Researcher: The target is a DUF6894 domain-containing protein from Methylobacteriaceae: MDNGDRGVMTMPQERCHFHCTDGFDVVFDLQGRTVTEEEVRPACASVAADLMQGCAAPVDWSAWIVDVHDAYGQHVMTFGFDEIANEVDIRPALAA

The starting antibody Fv, numbered sequentially along each chain, is: VH: QVQLVQSGAEVKKPGSSVKVSCKASGGTFGIIIIHWVRQAPGQGLEYLGYIILVIGTTNYNEKFKGRVTITADKSTSTAYMELSSLRSEDTAVYYCARGKVERPRSTLAYWGQGTMVTVSS VL: DVVMTQSPLSLPVTLGQPASISCRSSQSLGGSLLGDSLTWFQQRPGQSPRRLIYKVSNRDSGVPDRFSGSGSGTDFTLKISRVEAEDVGVYYCMQGLQNPATFGQGTKLEIK

Here is the predicted structure of the unmutated complex.
Amino acid sequence: MDNGDRGVMTMPQERCHFHCTDGFDVVFDLQGRTVTEEEVRPACASVAADLMQGCAAPVDWSAWIVDVHDAYGQHVMTFGFDEIANEVDIRPALAA
Amino acid sequence: QVQLVQSGAEVKKPGSSVKVSCKASGGTFGIIIIHWVRQAPGQGLEYLGYIILVIGTTNYNEKFKGRVTITADKSTSTAYMELSSLRSEDTAVYYCARGKVERPRSTLAYWGQGTMVTVSS
Amino acid sequence: DVVMTQSPLSLPVTLGQPASISCRSSQSLGGSLLGDSLTWFQQRPGQSPRRLIYKVSNRDSGVPDRFSGSGSGTDFTLKISRVEAEDVGVYYCMQGLQNPATFGQGTKLEIK
Repeated sequence: MDNGDRGVMTMPQERCHFHCTDGFDVVFDLQGRTVTEEEVRPACASVAADLMQGCAAPVDWSAWIVDVHDAYGQHVMTFGFDEIANEVDIRPALAA
Repeated sequence: QVQLVQSGAEVKKPGSSVKVSCKASGGTFGIIIIHWVRQAPGQGLEYLGYIILVIGTTNYNEKFKGRVTITADKSTSTAYMELSSLRSEDTAVYYCARGKVERPRSTLAYWGQGTMVTVSS
Repeated sequence: DVVMTQSPLSLPVTLGQPASISCRSSQSLGGSLLGDSLTWFQQRPGQSPRRLIYKVSNRDSGVPDRFSGSGSGTDFTLKISRVEAEDVGVYYCMQGLQNPATFGQGTKLEIK
């Protein structure tokens, strides 16, 4: 398993779609982005932060979530906008 | 074409429960939110709540104080609304509705045919 | 809850004439993404509701251009430029900003 630094496993990546909604409005992520399993939660935080920062008008975000599904439509994760404070390292996800 | 097909009419006694189904077909890839709305005879529209079909996340109108339960079966693309402890005031047509997936802020765009629930002794 | 108040509740209109329906909310409907969270529905006799206009002024596909919506904040209007026989029914406004979503009382449009 350890042949030099080749012991670092390549984490599988897949295309996931990060839709935002409060149950009434939906901001679709139709293009999606390629992420590893470990990158999904940081990517949710990044998507939510980008949406909130991109709005010029005050919006009530208290009911908003990020709903994540894979390329086959299978649910991956639900992330509340209020969970952003729980992410230590909010990085941009892989370039879209 | 998106279609929402609901279960048939029901006659119930006070104190019992009813479970109405809403089958979504012709849906597009992505998030599907099913809303429930009712209309008593000769009256206006009243919102009950929603479910995000794939993940099961729900939100309810607090007026019903836990009498409403919204569930889903993603394998059949079917949402369910159950109303318990029925009263005569719950006599209404119950509708499901969903938004368009390909357009932002597209909610309650498609409506089911309605399910009449009659509560009488 | 946000109270939605429609006027008039009964609207008899001569065929071919304009009609106007007012909807007022007890709170501003600003704070939703890309426009105020105000939707108009039509319910023809014996039918399910049909969405006409979302986010104040965006007409749904297949809705005739004689229907238009306007307004902001707490005051909103649905207009029909020339009423046709098929327009008979009840019209509802709805807010989707705050839980629970709430509807106006409805405006019954009739041909007189």

Modeller: All structures and outcomes here are predictions, with no experimental measurement behind them.

Researcher: Is heavy-chain F29Y/I33L with light-chain G31P/G96R likely to harm binding? Heavy-chain F29 grazes target H17 and heavy-chain I33 rests on target G23. Light-chain G31 makes a backbone hydrogen bond with target D60, and light-chain G96 skims target D22 and F24.

Modeller: Yes, it is predicted to be harmful, so the start remains the reference. No reliable pose emerges to show which substitution is responsible.

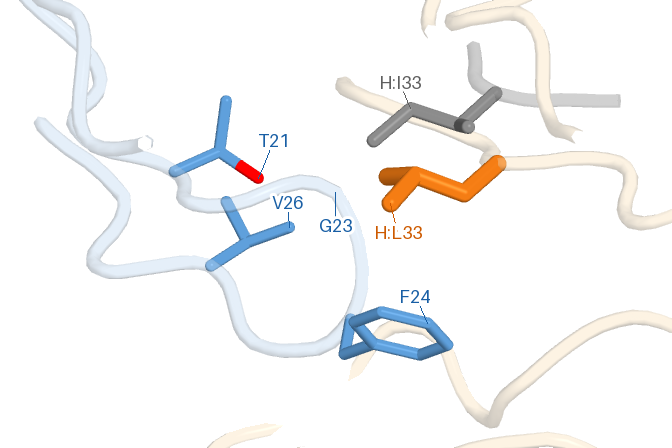
Heavy-chain I33L near target T21, G23, F24 and V26, with the old side chain gray, the new one orange and target residues blue. These views use one predicted model apiece and draw its polar contacts as dashes; a bond that most other predictions lack is treated as absent in the text.

Researcher: Would heavy-chain V54P/R103K be a gain or a loss? The valine only brushes target G73, and the arginine target F28.

Modeller: Neither one: predicted binding is about the same, and the reference stays. The pose is too uncertain to interpret.

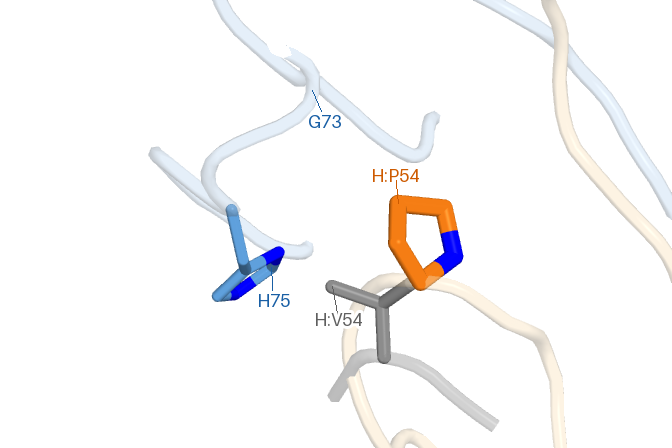
Heavy-chain V54P near target G73 and H75.

Researcher: Does heavy-chain F29H/V54P/I55K/T107A weaken the interaction? The first two positions graze target H17 and G73, the isoleucine lies against target D67 and H75, and the threonine against target F24.

Modeller: No, the predicted interaction tightens greatly, and this candidate becomes the reference. Heavy-chain P54 and K55 both meet target H75, while heavy-chain H29 has no stable contact. Heavy-chain A107 keeps the packing against target F24 and adds a backbone hydrogen bond to it. A smaller side chain may let that loop settle closer, but no substitution can be credited alone.

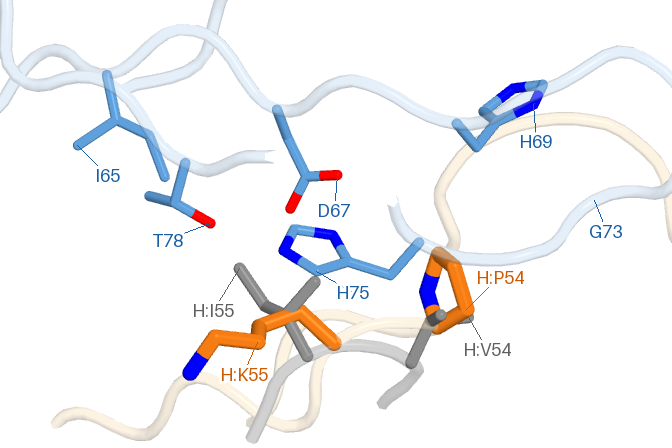
Heavy-chain V54P/I55K near target D67, H69, G73 and H75.

Researcher: Does heavy-chain R105Y with light-chain L33F make a better or a worse binder? The arginine skims target D25 and V26, and the leucine sits against target W64.

Modeller: A far worse one, as modelled. The tyrosine covers target F24, D25, V26 and F28, and the phenylalanine reaches target V27, L51 and C55. However, the pose shifts, and the backbone bonds to target F24 and D60 disappear. In this reference, accommodating the rings seems to cost more than it returns.

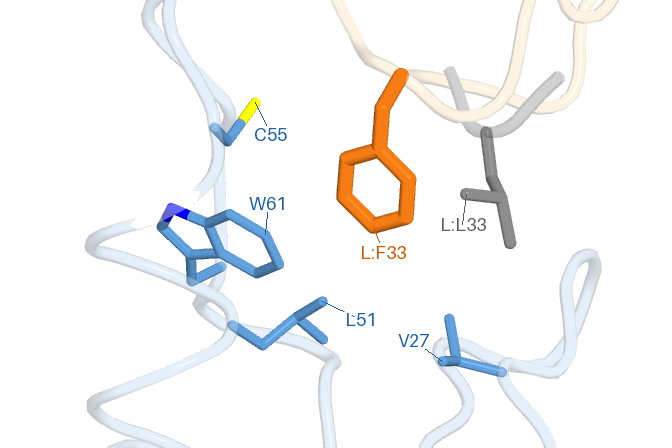
Light-chain L33F near target V27, L51, C55 and W61, with the old binder laid onto the new pose.

Researcher: Is heavy-chain A107F with light-chain G96H likely to be harmful? The alanine packs and bonds with target F24, which the glycine just reaches.

Modeller: Yes, the predicted harm is large. Both new rings contact target F24, but the alanine's backbone bond is gone. Together they probably crowd that site.

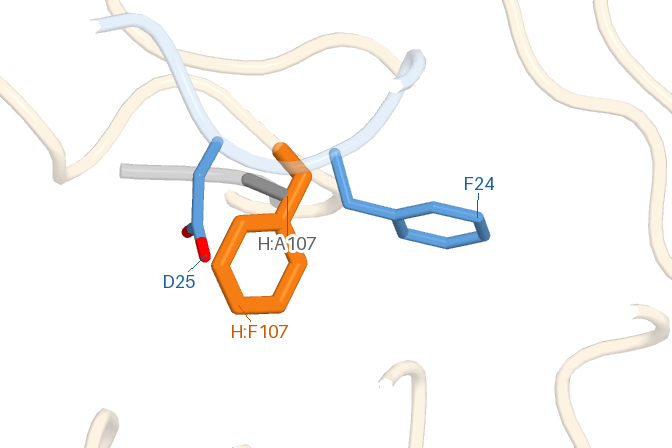
Heavy-chain A107F near target F24 and D25.

Researcher: Would heavy-chain I33A/V101P be a gain or a loss? The isoleucine rests on target G23, and the valine now only grazes target F28.

Modeller: A large predicted loss, with no dependable pose. Alanine might leave a gap and proline might distort CDR-H3, but there are no contacts to confirm either.

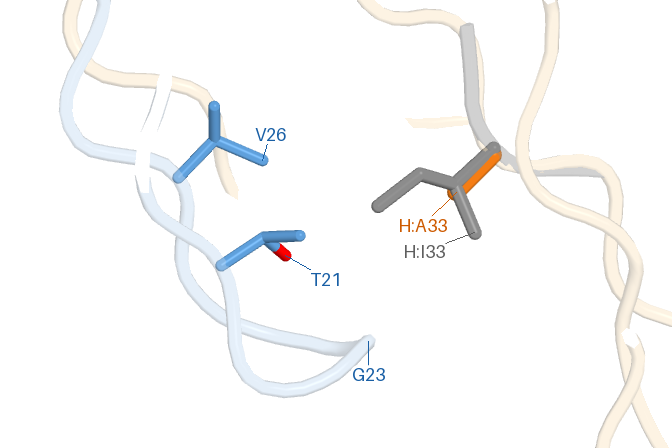
Heavy-chain I33A near target T21, G23 and V26, with the variant laid onto the earlier design's pose.

Researcher: Does heavy-chain K55T/R103V weaken the interaction? The lysine leans on target H75, and the arginine brushes target F28.

Modeller: No, the modelled interaction tightens, making this the reference. Heavy-chain T55 hydrogen-bonds to target D67 and nestles against target D67, H69 and H75. Heavy-chain I52 also gains contact with that aspartate, while heavy-chain V103 still hardly reaches target F28. A short hydroxyl side chain suits a nearby carboxylate, which plausibly helps, though the two substitutions are not separated.

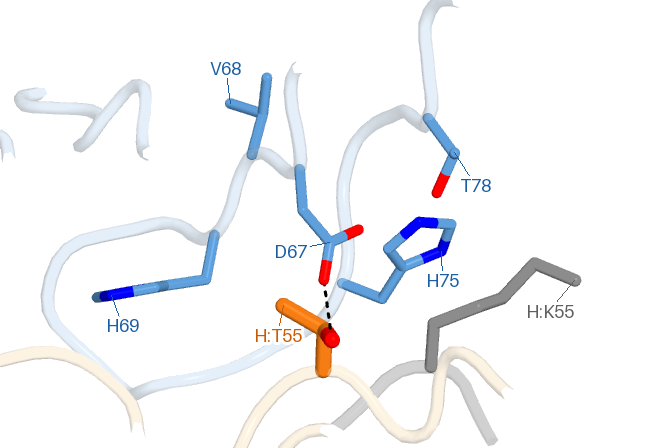
Heavy-chain K55T near target D67, H69 and H75.

Researcher: Does heavy-chain T57F/V103Y give a better or a worse binder? The threonine hydrogen-bonds to target D67 and T78, and the valine skims target F28.

Modeller: A worse binder, by prediction. Heavy-chain F57 lies against target I65 and T78, and heavy-chain Y103 finds no lasting partner. Phenylalanine cannot replace the hydroxyl's bonds, which may explain the decline, although bonds to target V26 and D60 also vanish.

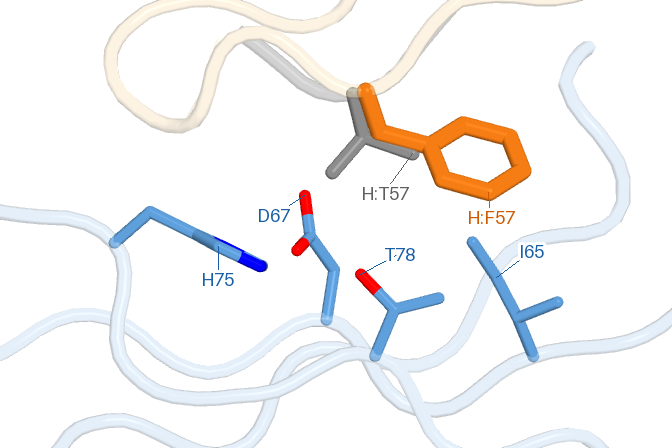
Heavy-chain T57F near target I65, D67 and T78.

Researcher: Is heavy-chain I31Q/I52T with light-chain S32T/L33Y likely to hurt? Heavy-chain I31 covers target H19, V26 and F28, and heavy-chain I52 meets target D67. The serine grazes target D25 and V59, and the leucine contacts target W64.

Modeller: Yes, it is expected to hurt badly. Making three hydrophobic contact residues more polar could spoil their packing, but without a trustworthy pose that is conjecture.

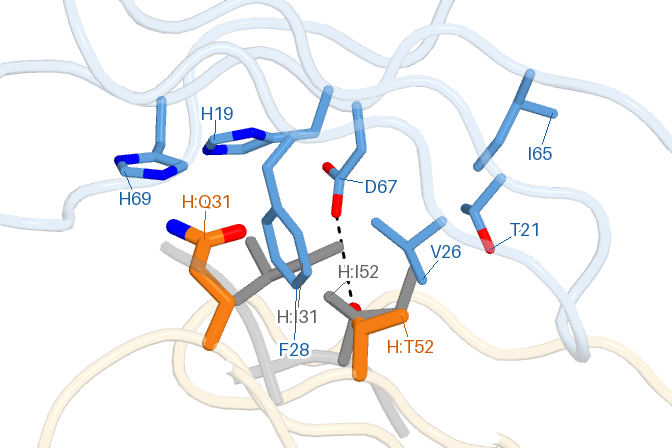
Heavy-chain I31Q/I52T near target H19, V26, F28 and D67.

Researcher: Would heavy-chain G30T/E102W be a gain or a loss? The glycine lightly touches target H19, F28 and L30, and the glutamate rests on target L30.

Modeller: A large computed loss. The tryptophan keeps the contact with target L30, and the threonine makes only glancing ones. Meanwhile heavy-chain I31 loses target F28, and heavy-chain P54 and T55 lose target H69, suggesting that the added bulk unseats neighbouring residues.

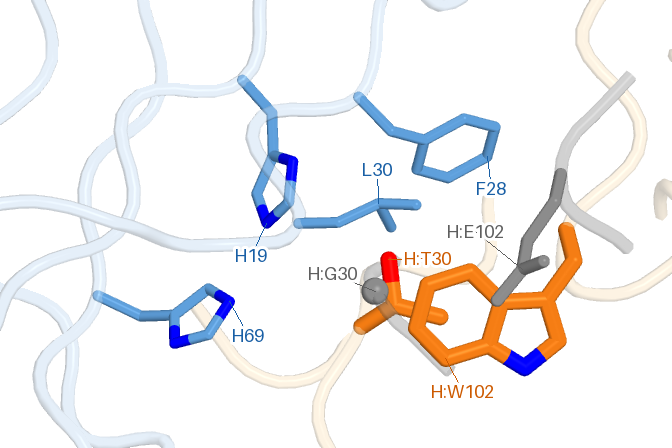
Heavy-chain G30T/E102W near target H19, F28, L30 and H69.

Researcher: Does heavy-chain G30P/E102R, replacing those same residues beside target L30, weaken the interaction?

Modeller: Yes, it weakens the predicted interaction. The proline settles against target L30, while the arginine leaves it and merely brushes target F28. Heavy-chain K74 gains bonds to the backbone of target Y72 and G73, but these apparently fail to offset lost packing at target T21 and a lost backbone bond to target V26.

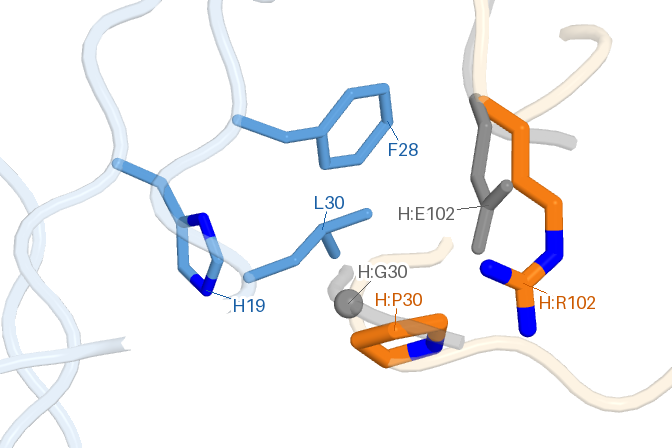
Heavy-chain G30P/E102R near target H19, F28 and L30.

Researcher: Is the binder better or worse with heavy-chain I31L/P104S? The isoleucine covers target H19, V26 and F28, and the proline's backbone bonds to target V26.

Modeller: Worse, as modelled. Both positions keep their partners, so their own contacts do not explain it. Heavy-chain I52 and T57 lose packing with target D67, and heavy-chain T55 with target H69, hinting at an indirect disturbance of CDR-H2.

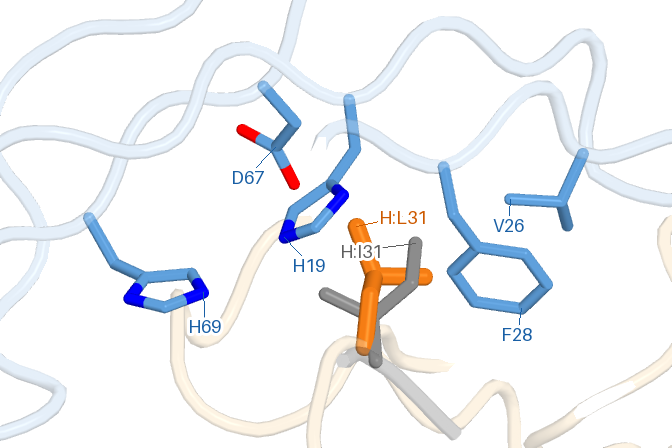
Heavy-chain I31L near target H19, V26, F28, D67 and H69.

Researcher: Is heavy-chain R105Y with light-chain L33F likely to harm the current reference? Here the arginine grazes target D25, and the leucine still meets target W64.

Modeller: No, it is predicted to be beneficial, and this candidate becomes the reference. The tyrosine again spans target F24, D25, V26 and F28. The phenylalanine now retains target W64 while adding target D25, V27, L51, C55 and W61, a largely hydrophobic patch suited to an aromatic ring. Only heavy-chain K55T/R103V distinguishes this candidate from the earlier one with these rings, so their value depends on context. Perhaps the extra bond to target D67 steadies the pose.

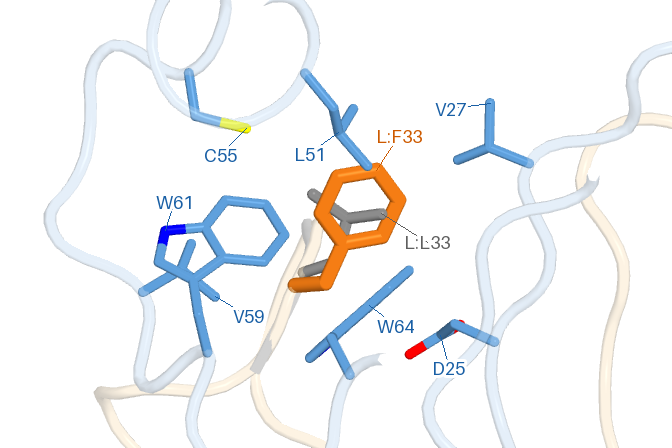
Light-chain L33F near target D25, V27, L51, C55, W61 and W64.

Researcher: Would heavy-chain T57F/A107G be a gain or a loss? The threonine bonds to target D67 and T78, and the alanine now touches target F24 without a backbone bond.

Modeller: A predicted loss. The phenylalanine again trades hydrogen bonds for packing against target I65 and T78. The glycine recovers the backbone bond to target F24 but gives up the packing there. Either trade could contribute, though both candidates carrying heavy-chain T57F fare worse.

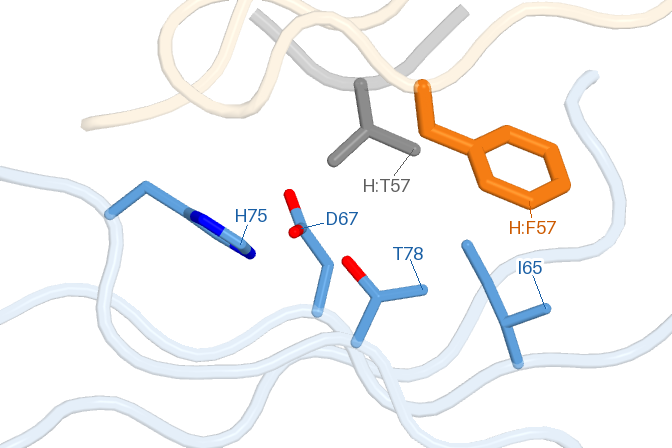
Heavy-chain T57F near target I65, D67, H75 and T78.

Researcher: Does heavy-chain Y105I with light-chain S32T weaken the interaction? The tyrosine spans target F24, D25, V26 and F28, and the serine skims target V59.

Modeller: Yes, the predicted interaction weakens sharply. The isoleucine only grazes target D25, and a restored backbone bond from heavy-chain P104 to target V26 does not compensate. The threonine skims target V59 just as the serine does, so losing the broad aromatic face is the likelier cause.

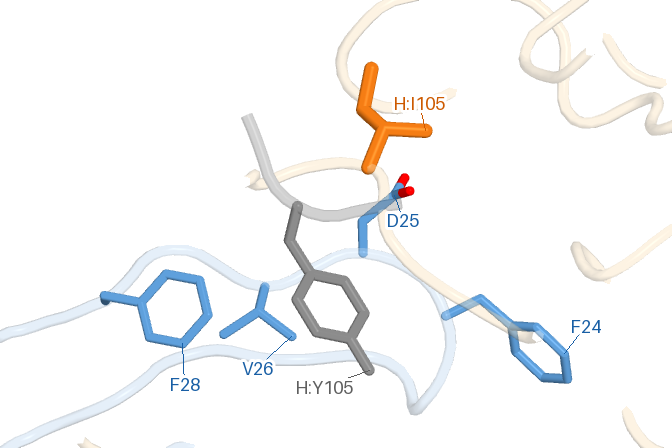
Heavy-chain Y105I near target F24, D25, V26 and F28.

Researcher: Which candidate is best overall?

Modeller: The one carrying heavy-chain F29H/V54P/I55T/R103V/R105Y/T107A and light-chain L33F. It has a confidently modelled interface and is predicted to bind far better than the start: VH: QVQLVQSGAEVKKPGSSVKVSCKASGGTHGIIIIHWVRQAPGQGLEYLGYIILPTGTTNYNEKFKGRVTITADKSTSTAYMELSSLRSEDTAVYYCARGKVEVPYSALAYWGQGTMVTVSS VL: DVVMTQSPLSLPVTLGQPASISCRSSQSLGGSFLGDSLTWFQQRPGQSPRRLIYKVSNRDSGVPDRFSGSGSGTDFTLKISRVEAEDVGVYYCMQGLQNPATFGQGTKLEIK

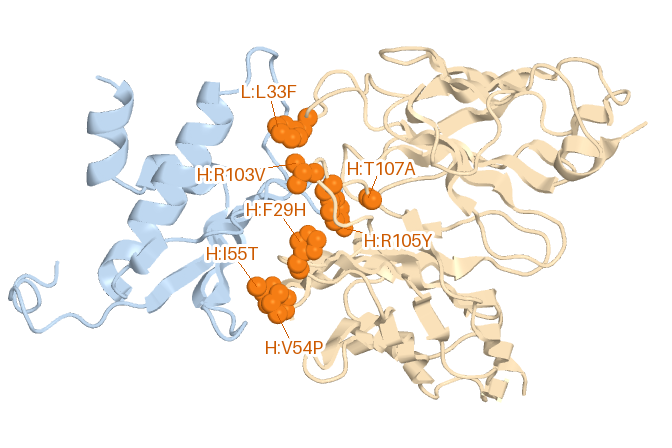
The whole final complex, with the target pale blue, the binder pale orange and side chains that differ from the start as orange spheres.

Researcher: What does this target want from a binder?

Modeller: The predictions favor close packing along the target loop from G23 to F28, using isoleucines at heavy-chain 31 and 33, tyrosine at heavy-chain 105 and a small alanine at heavy-chain 107. Phenylalanine at light-chain 33 suits the hydrophobic patch around target L51, W61 and W64, although the two rings help only with heavy-chain T55 and V103 in place.

They also favor short hydroxyl side chains at heavy-chain 55 and 57 to bond with target D67. The best candidate retains the hydrogen bonds from heavy-chain H35 to target G23 and light-chain G31 to target D60, plus the salt bridge from light-chain K55 to target D25.

Judging from grouped substitutions, the predictions disfavor bulk at heavy-chain 107 and light-chain 96, enlarging heavy-chain 30 and 102, removing the hydroxyl at heavy-chain 57, and making the hydrophobic contacts at heavy-chain 31 and 52 or light-chain 33 more polar.